Target, a response regulator from Algihabitans: MARILLIDDDDALREVLRLQLQRANHEVKEASDGRQVLEDPVAWIDWADLVITDLFMPERDGIETLCGLKQNCADLPIIVMSGGGRVQDVEDFLGYATQLGATQALQKPFSRAQLLSAVELALRDRPMRQAAVC

Starting design, a minibinder of 71 residues: SFPPEKYRQRFRNAFSRPEYRKVADKAFDEVAARGPKSKEELRDAMVAEVKRLFPEMDELQIPARVAQALA

Folding the sequences together gives this model.
Amino acid sequence: MARILLIDDDDALREVLRLQLQRANHEVKEASDGRQVLEDPVAWIDWADLVITDLFMPERDGIETLCGLKQNCADLPIIVMSGGGRVQDVEDFLGYATQLGATQALQKPFSRAQLLSAVELALRDRPMRQAAVC
Amino acid sequence: SFPPEKYRQRFRNAFSRPEYRKVADKAFDEVAARGPKSKEELRDAMVAEVKRLFPEMDELQIPARVAQALA
Repeated sequence: MARILLIDDDDALREVLRLQLQRANHEVKEASDGRQVLEDPVAWIDWADLVITDLFMPERDGIETLCGLKQNCADLPIIVMSGGGRVQDVEDFLGYATQLGATQALQKPFSRAQLLSAVELALRDRPMRQAAVC
Repeated sequence: SFPPEKYRQRFRNAFSRPEYRKVADKAFDEVAARGPKSKEELRDAMVAEVKRLFPEMDELQIPARVAQALA
């Protein structure tokens, strides 16, 4: 099973997602802010097999978070979440996130099945590692 | 009519590093003064103006951050 770093400032949603991931036999670490993760990559990024992050956290720079994660570990699978806004505007942004290295994208709202499918796909496309190369 | 000022804070958030924010603020002031008539016109003008003011920024990041601000 995987070590999943979950970044989202919405406490209620983050708790729901953590429970869904733990019920799928994953270990979860939570952060409410991408900046705290990037300020201590040994504690957060080196531990993780997969990151799930919201890119639309208010007053946060989602592209800065995504690029910072990839800079610290290029092989790290990253699922980006987004919500709010018009569907087409969100789809355009998620297209750029994928070009910048996001592995999967989920537009809120998404089901438990959609979450777990994205996790399975993101993990399937990476080689197993004994230690982070980051 | 299209009110570009409602996007100002979104652009500040999408270009959050201090060096980026100064560039985004300047670009937004210049583009807004031109009177863009649509979100698409604002998008294209902001991409071009940020590229002009900060050519060192990764060329994929510029349109990505503009798209983030407009989403």

Every structure here was predicted, and every outcome was computed from those models rather than measured.

The first variant carried A71Q, and the modelled interface stayed about level with that of the starting design. Ala71, the binder's C-terminal residue, had rested against the target's Phe56 and Asp89. Glutamine kept only the contact with Phe56, so the longer, polar side chain found no new partner. Elsewhere, binder Gln68 gained a contact with target Ile63, while binder Leu60 lost one with target Leu100. The starting design remained the incumbent, the best design so far and the base for further edits.

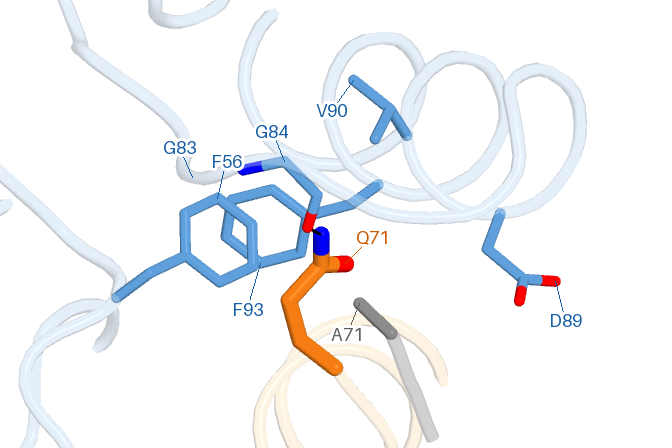
A71Q, with the old side chain in gray, the new one in orange, and target residues including Phe56, Asp89, Val90 and Phe93 in blue. Only one of the repeated predictions is pictured each time, with dashes for its possible hydrogen bonds; the discussion ignores those that don't recur across predictions.

L60M left the modelled interface essentially unchanged. Leu60, in the binder's fourth helix, had lain against Tyr96, Gln99 and Leu100 on a target helix. Methionine held on to Gln99 and Leu100 but gave up Tyr96, and binder Gln68 again picked up target Ile63. One flexible, nonpolar side chain apparently stood in for another at this site, and the edit was not kept.

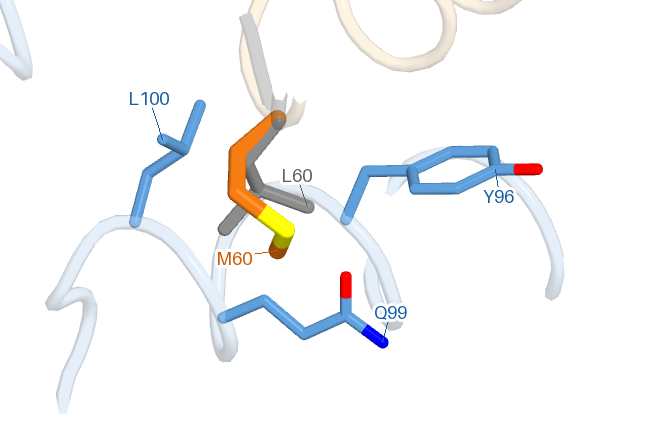
L60M beside the target's Tyr96, Gln99 and Leu100.

With A64I/A71Q, the modelled interface deteriorated sharply. Ala64, in the binder's fourth helix, had sat against target Ile63 and Tyr96, and binder Ala71 against target Phe56 and Asp89. The variant could not be placed reliably on the target, so its new contacts were unknown. Because A71Q alone had made little difference, suspicion fell on A64I. A bulky, β-branched isoleucine probably did not fit where alanine's methyl group had let the helix lie close to the target.

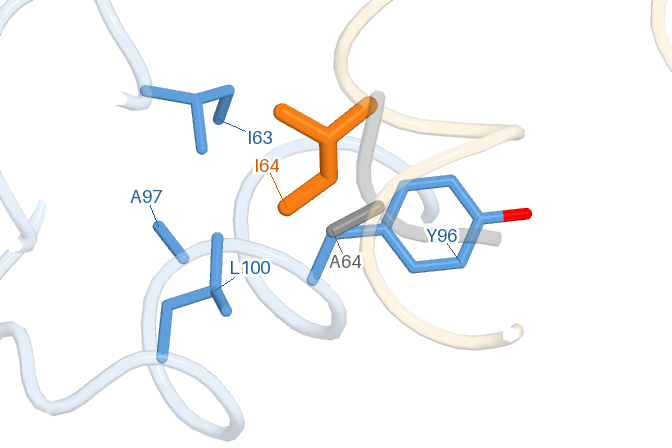
A64I among the target's Ile63, Tyr96, Ala97 and Leu100.

The pair L60V/A64K also made the modelled interface deteriorate severely. In the incumbent, these binder positions had together covered target Ile63, Tyr96, Gln99 and Leu100, but the variant gave no dependable bound arrangement. Lysine would have brought length and charge into a snug, largely nonpolar site, which fitted the idea that position 64 needed to stay small. Valine at 60 was never tried alone, however, and its shorter reach and weaker preference for helices could have contributed. Neither edit was retained.

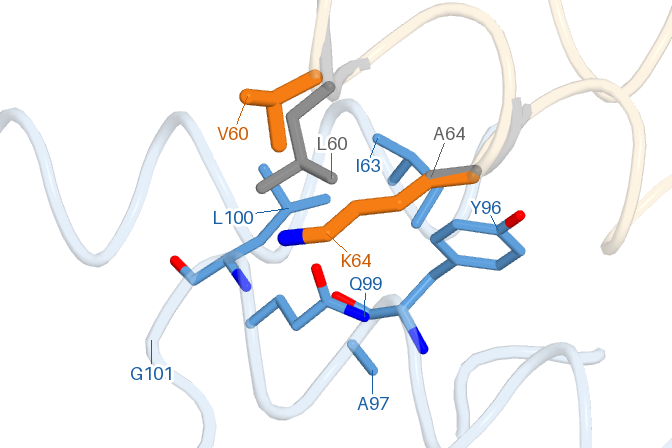
L60V/A64K laid onto the earlier design's pose, near target residues including Ile63, Tyr96, Gln99 and Leu100.

F54D made no appreciable difference to the modelled interface. Position 54 lay in a binder loop, and neither phenylalanine nor aspartate made a lasting contact with the target. That separation probably explained why so drastic a change, from an aromatic ring to a negative charge, counted for so little. The incumbent stood.

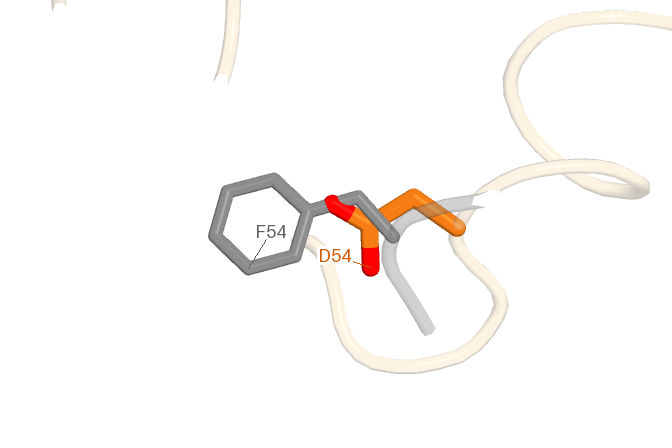
F54D on the binder, with no target residue near enough to be drawn.

Under R17S, the modelled interface deteriorated. From a binder loop, Arg17 had lain along the target's Glu64 and formed a salt bridge with it, whereas the short, neutral serine only grazed that residue. Binder Arg65 also lost its salt bridge to Glu64, and binder Ser16 traded a hydrogen bond with the side chain of target Asp61 for one with its backbone. The likely cost was leaving an acidic part of the target without its positive partners. Arg17 was kept.

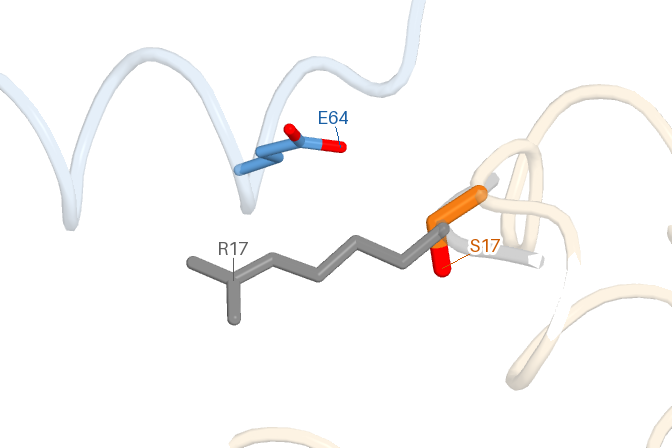
R17S next to the target's Glu64.

R65L caused a large deterioration in the modelled interface. Arg65, in the binder's fourth helix, had formed salt bridges with target Asp61 and Glu64 while leaning on target Ile63. No trustworthy complex emerged for the variant. Leucine could in principle have supplied the nonpolar contact, but it had no way to pair with carboxylates, which suggested that this charge pairing helped fix the binder in place. The edit was discarded.

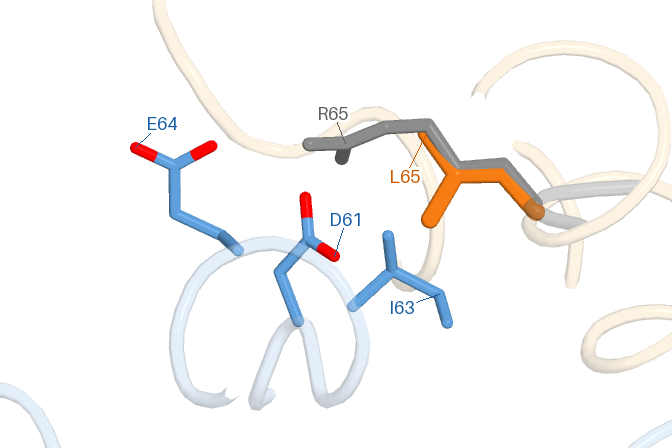
R65L superimposed on the earlier design's pose, with the target's Asp61, Ile63 and Glu64.

The next variant carried A67V, and the modelled interface improved. Ala67, also in the binder's fourth helix, had touched the target's aromatic Phe93 and Tyr96. Valine preserved those contacts and reached target Asp92 as well. This position seemed to have room for a little more bulk, and the added methyl groups plausibly fitted more fully against the target helix. The variant became the incumbent.

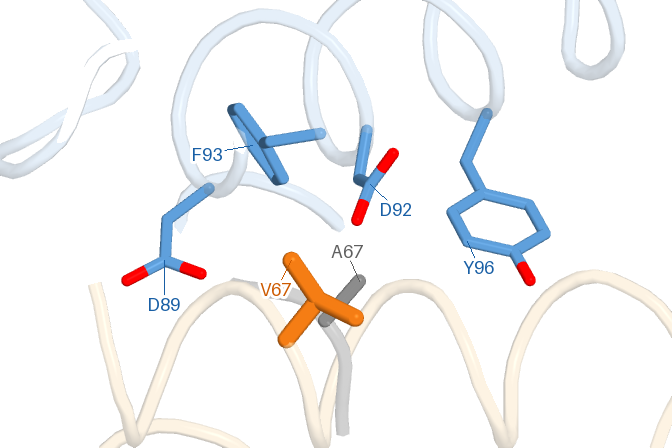
A67V facing the target's Asp89, Asp92, Phe93 and Tyr96.

Adding A71L improved the modelled interface again. In the incumbent, binder Ala71 had contacted only target Phe56, while leucine spread across the target's Phe56, Asp89, Val90 and Phe93. A close approach between the positive charges of binder Lys39 and target Arg86 also disappeared. Since the similarly sized glutamine had brought no benefit earlier, the gain probably came from matching a mostly hydrophobic patch with a hydrophobic side chain. The incumbent now carried A67V/A71L.

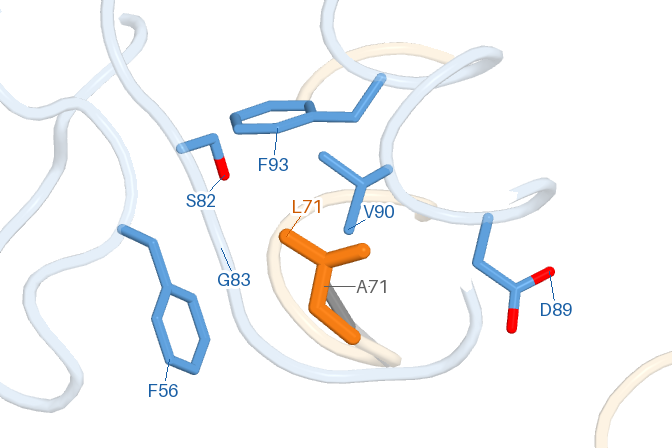
A71L amid target residues including Phe56, Asp89, Val90 and Phe93.

With Q61I, the modelled interface deteriorated. Gln61, in the binder's fourth helix, had lain against target Cys67 and Leu100, and isoleucine retained only Leu100. Binder Leu60 gained a contact with target Tyr96, but binder Lys39 moved back near the like charge of target Arg86. Glutamine's longer reach may have spanned the site in a way that the β-branched isoleucine could not, despite the latter's greater hydrophobicity. Gln61 stayed.

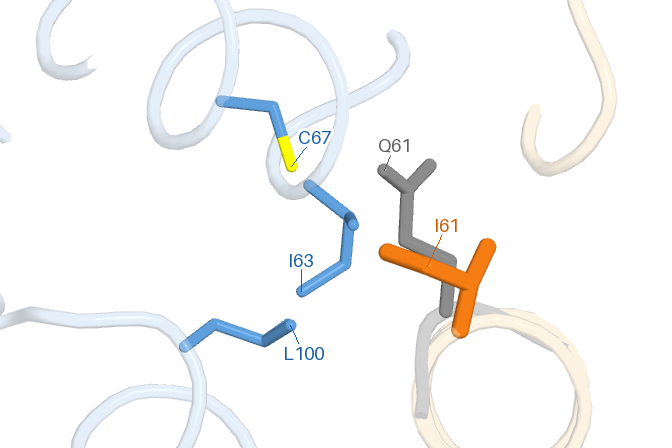
Q61I near the target's Ile63, Cys67 and Leu100.

F54D came up again, now on the A67V/A71L incumbent, and the modelled interface held steady. As before, neither the old nor the new side chain in this binder loop engaged the target consistently. The position thus tolerated aspartate in both backgrounds without gaining from it, and the edit was not carried forward.

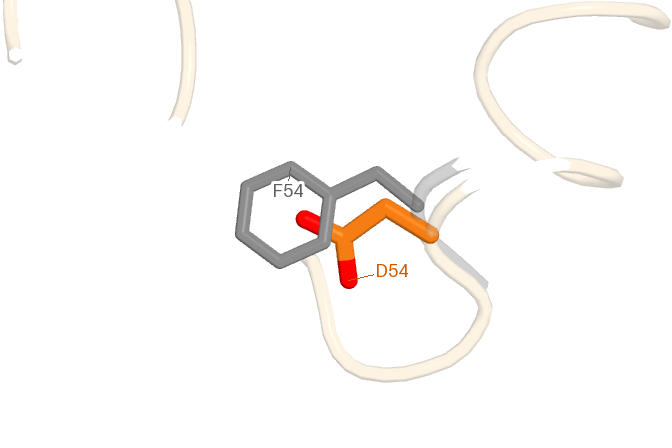
F54D in close-up, with no target residue within drawing range.

After R65V/L71I, the modelled interface deteriorated steeply. Binder Arg65 had paired with target Asp61 and Glu64 and touched Ile63, while binder Leu71 had covered the patch around target Phe56 and Phe93. The variant's placement was too uncertain to read contacts from. Removal of the arginine was a plausible cause, given the result of R65L, but L71I was never tested alone and its share could not be separated. The incumbent was unchanged.

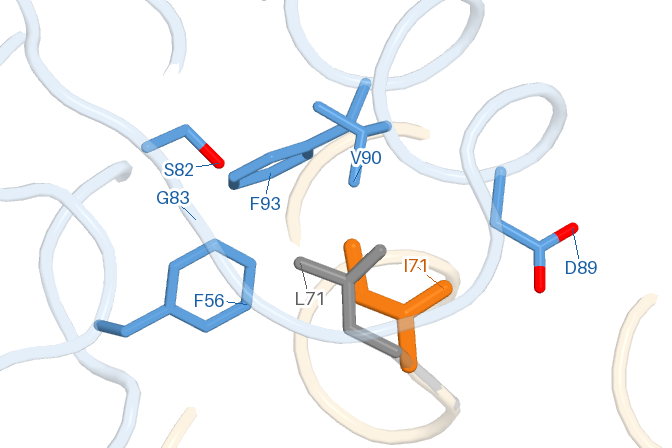
L71I with target residues including Phe56, Asp89, Val90 and Phe93.

F15N brought a severe deterioration of the modelled interface. This binder loop residue only brushed target Asp61, whether as phenylalanine or asparagine, and the only contact lost was a hydrogen bond from binder Gln68 to that same aspartate. The contacts did not explain so large an effect. The aromatic ring may have supported the binder's own fold and thereby positioned its neighbours Ser16 and Arg17, though that was only an inference. Phe15 was retained.

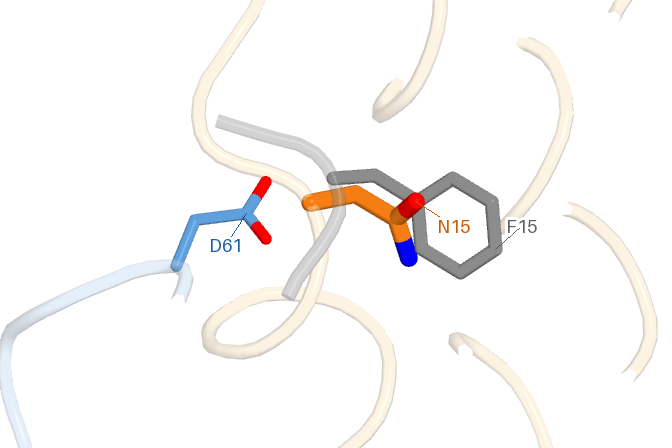
F15N beside the target's Asp61.

When R17H was tried, the modelled interface deteriorated. Binder Arg17 had formed a salt bridge with target Glu64, whereas histidine made only glancing contact with target Asp61 and Glu64. A new contact between binder Gln68 and target Ile63 did not make up the difference. Histidine is shorter than arginine and mostly uncharged at neutral pH, so this result and that of R17S both pointed to a need for reach and positive charge. The incumbent kept its arginine.

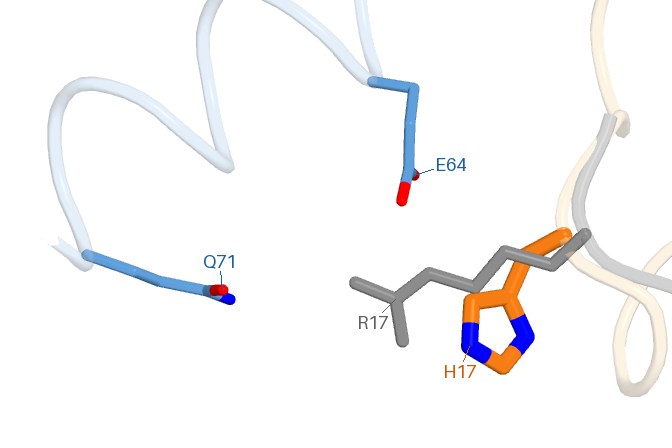
R17H with the target's Glu64 and Gln71.

Q68I likewise led the modelled interface to deteriorate. From the binder's fourth helix, Gln68 had hydrogen-bonded to target Asp61 and to the backbone of Gly62 and Ile63, while resting on Phe93. Isoleucine kept Phe93 and added target Leu55 and Phe56, and binder Gln61 gained target Ile63, but the hydrogen bonds were gone. The extra nonpolar contact apparently could not compensate for depriving the target's polar groups of their partner. The edit was dropped.

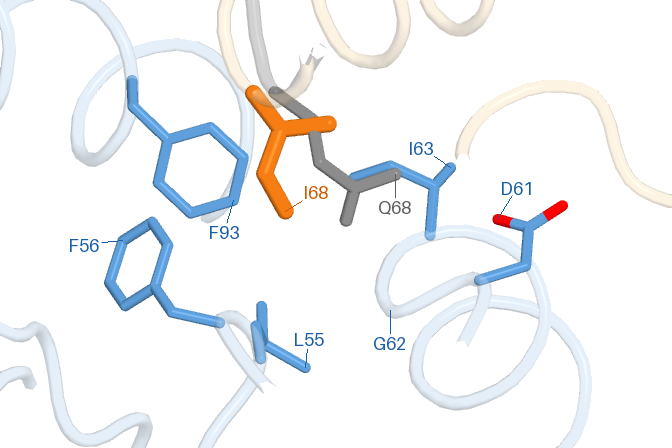
Q68I surrounded by the target's Leu55, Phe56, Asp61, Gly62, Ile63 and Phe93.

With N13V/V67A, the modelled interface improved. In the binder's first helix, Asn13 had hydrogen-bonded to the backbone of target Pro58 and touched Glu59. Valine gave up that bond and lay against target Glu59 and Arg60, perhaps using the nonpolar stretches of their side chains. Binder Val67, which in the incumbent touched only target Phe93, reverted to an alanine that met both Phe93 and Tyr96. Binder Gln68 lost its hydrogen bonds to target Asp61 and the Gly62 backbone, suggesting that these were dispensable. Neither edit was isolated on this background, so Val13 might have outweighed a cost of the reversion, or Val67 might have stopped helping once Leu71 was present. Both edits passed into the new incumbent.

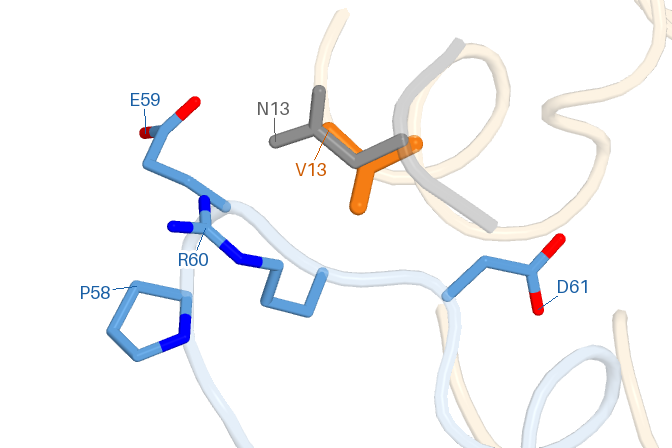
N13V alongside the target's Pro58, Glu59, Arg60 and Asp61.

R65K made the modelled interface deteriorate. Like arginine, lysine at this binder position formed salt bridges with target Asp61 and Glu64 and touched Ile63, and binder Gln68 even regained its hydrogen bond to the backbone of target Gly62. The contacts therefore did not account for the decline. Arginine's broad, flat guanidinium group may have engaged the carboxylates better than lysine's compact amine did. Positive charge alone seemed insufficient, and Arg65 stayed.

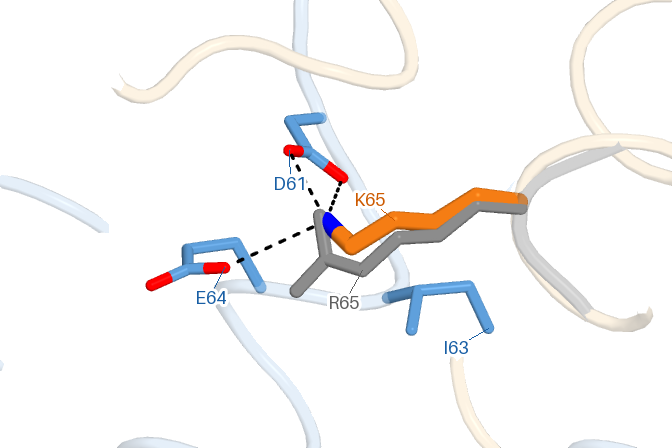
R65K opposite the target's Asp61, Ile63 and Glu64.

Following Q68N, the modelled interface deteriorated. Binder Gln68 had hydrogen-bonded to the backbone of target Ile63 and touched Phe93. Asparagine, with the same amide on a shorter stem, kept only Phe93, and a new hydrogen bond from binder Arg10 to the backbone of target Pro58 did not offset the loss. Both replacements tried at position 68 had forfeited the bond to Ile63, implying that the site needed glutamine's length as well as its polarity. The edit was not adopted.

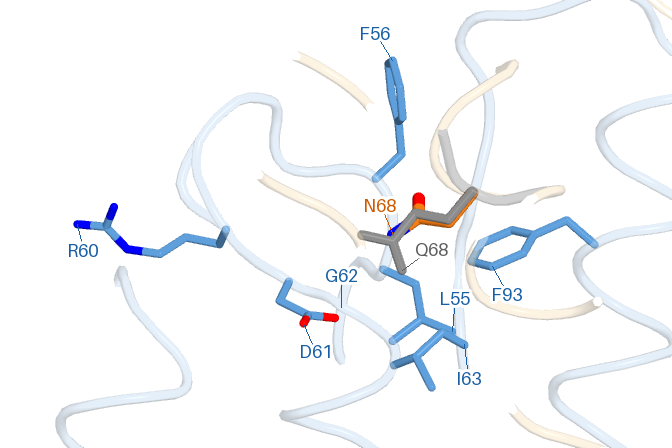
Q68N among target residues including Asp61, Gly62, Ile63 and Phe93.

The best design overall differed from the start by N13V/A71L, with position 67 back at alanine. Its modelled interface was greatly improved over the starting one and was predicted with confidence.

Final design: SFPPEKYRQRFRVAFSRPEYRKVADKAFDEVAARGPKSKEELRDAMVAEVKRLFPEMDELQIPARVAQALL

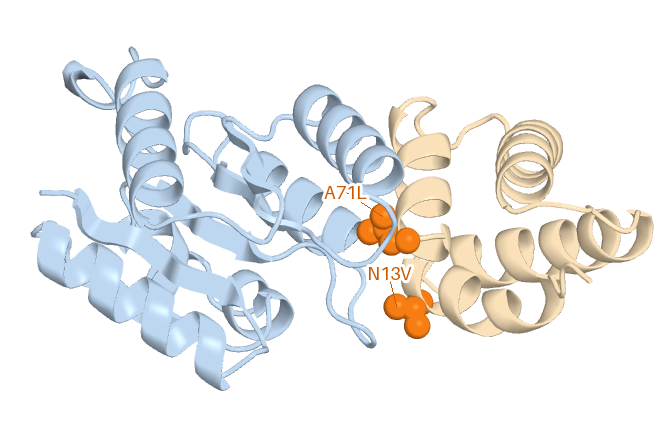
The whole final complex, with the target in pale blue, the binder in pale orange, and the side chains changed by N13V/A71L as orange spheres.

Taken together, the predictions favored a binder that met the target's acidic Asp61 and Glu64 with arginines. Binder Arg65 bridged both and Arg17 paired with Glu64, while Ser16 hydrogen-bonded to Asp61. Every replacement of either arginine fared worse, even lysine at 65. Nearby, the models preferred glutamine at binder position 68, long and polar enough to reach the backbone of target Ile63. In the final model, binder Lys39 and Glu40 also formed salt bridges with target Asp89 and Arg86, respectively, although no edit tested them.

Against the target's hydrophobic surface, the predictions favored leucine at binder position 71 to cover Phe56, Val90 and Phe93, and apparently a small alanine at 64 against target Ile63 and Tyr96. Binder position 67 suited a small nonpolar residue, either alanine or valine, and valine at 13 was favored in combination with Ala67. Position 60 accepted leucine or methionine, while 61 did better with glutamine than with isoleucine. The changes to avoid in the binder, as far as predicted binding went, were removing the arginines at 17 and 65, shortening Gln68 or making it nonpolar, probably adding bulk at 64, and putting a small polar residue in place of Phe15, which mattered even though it scarcely met the target.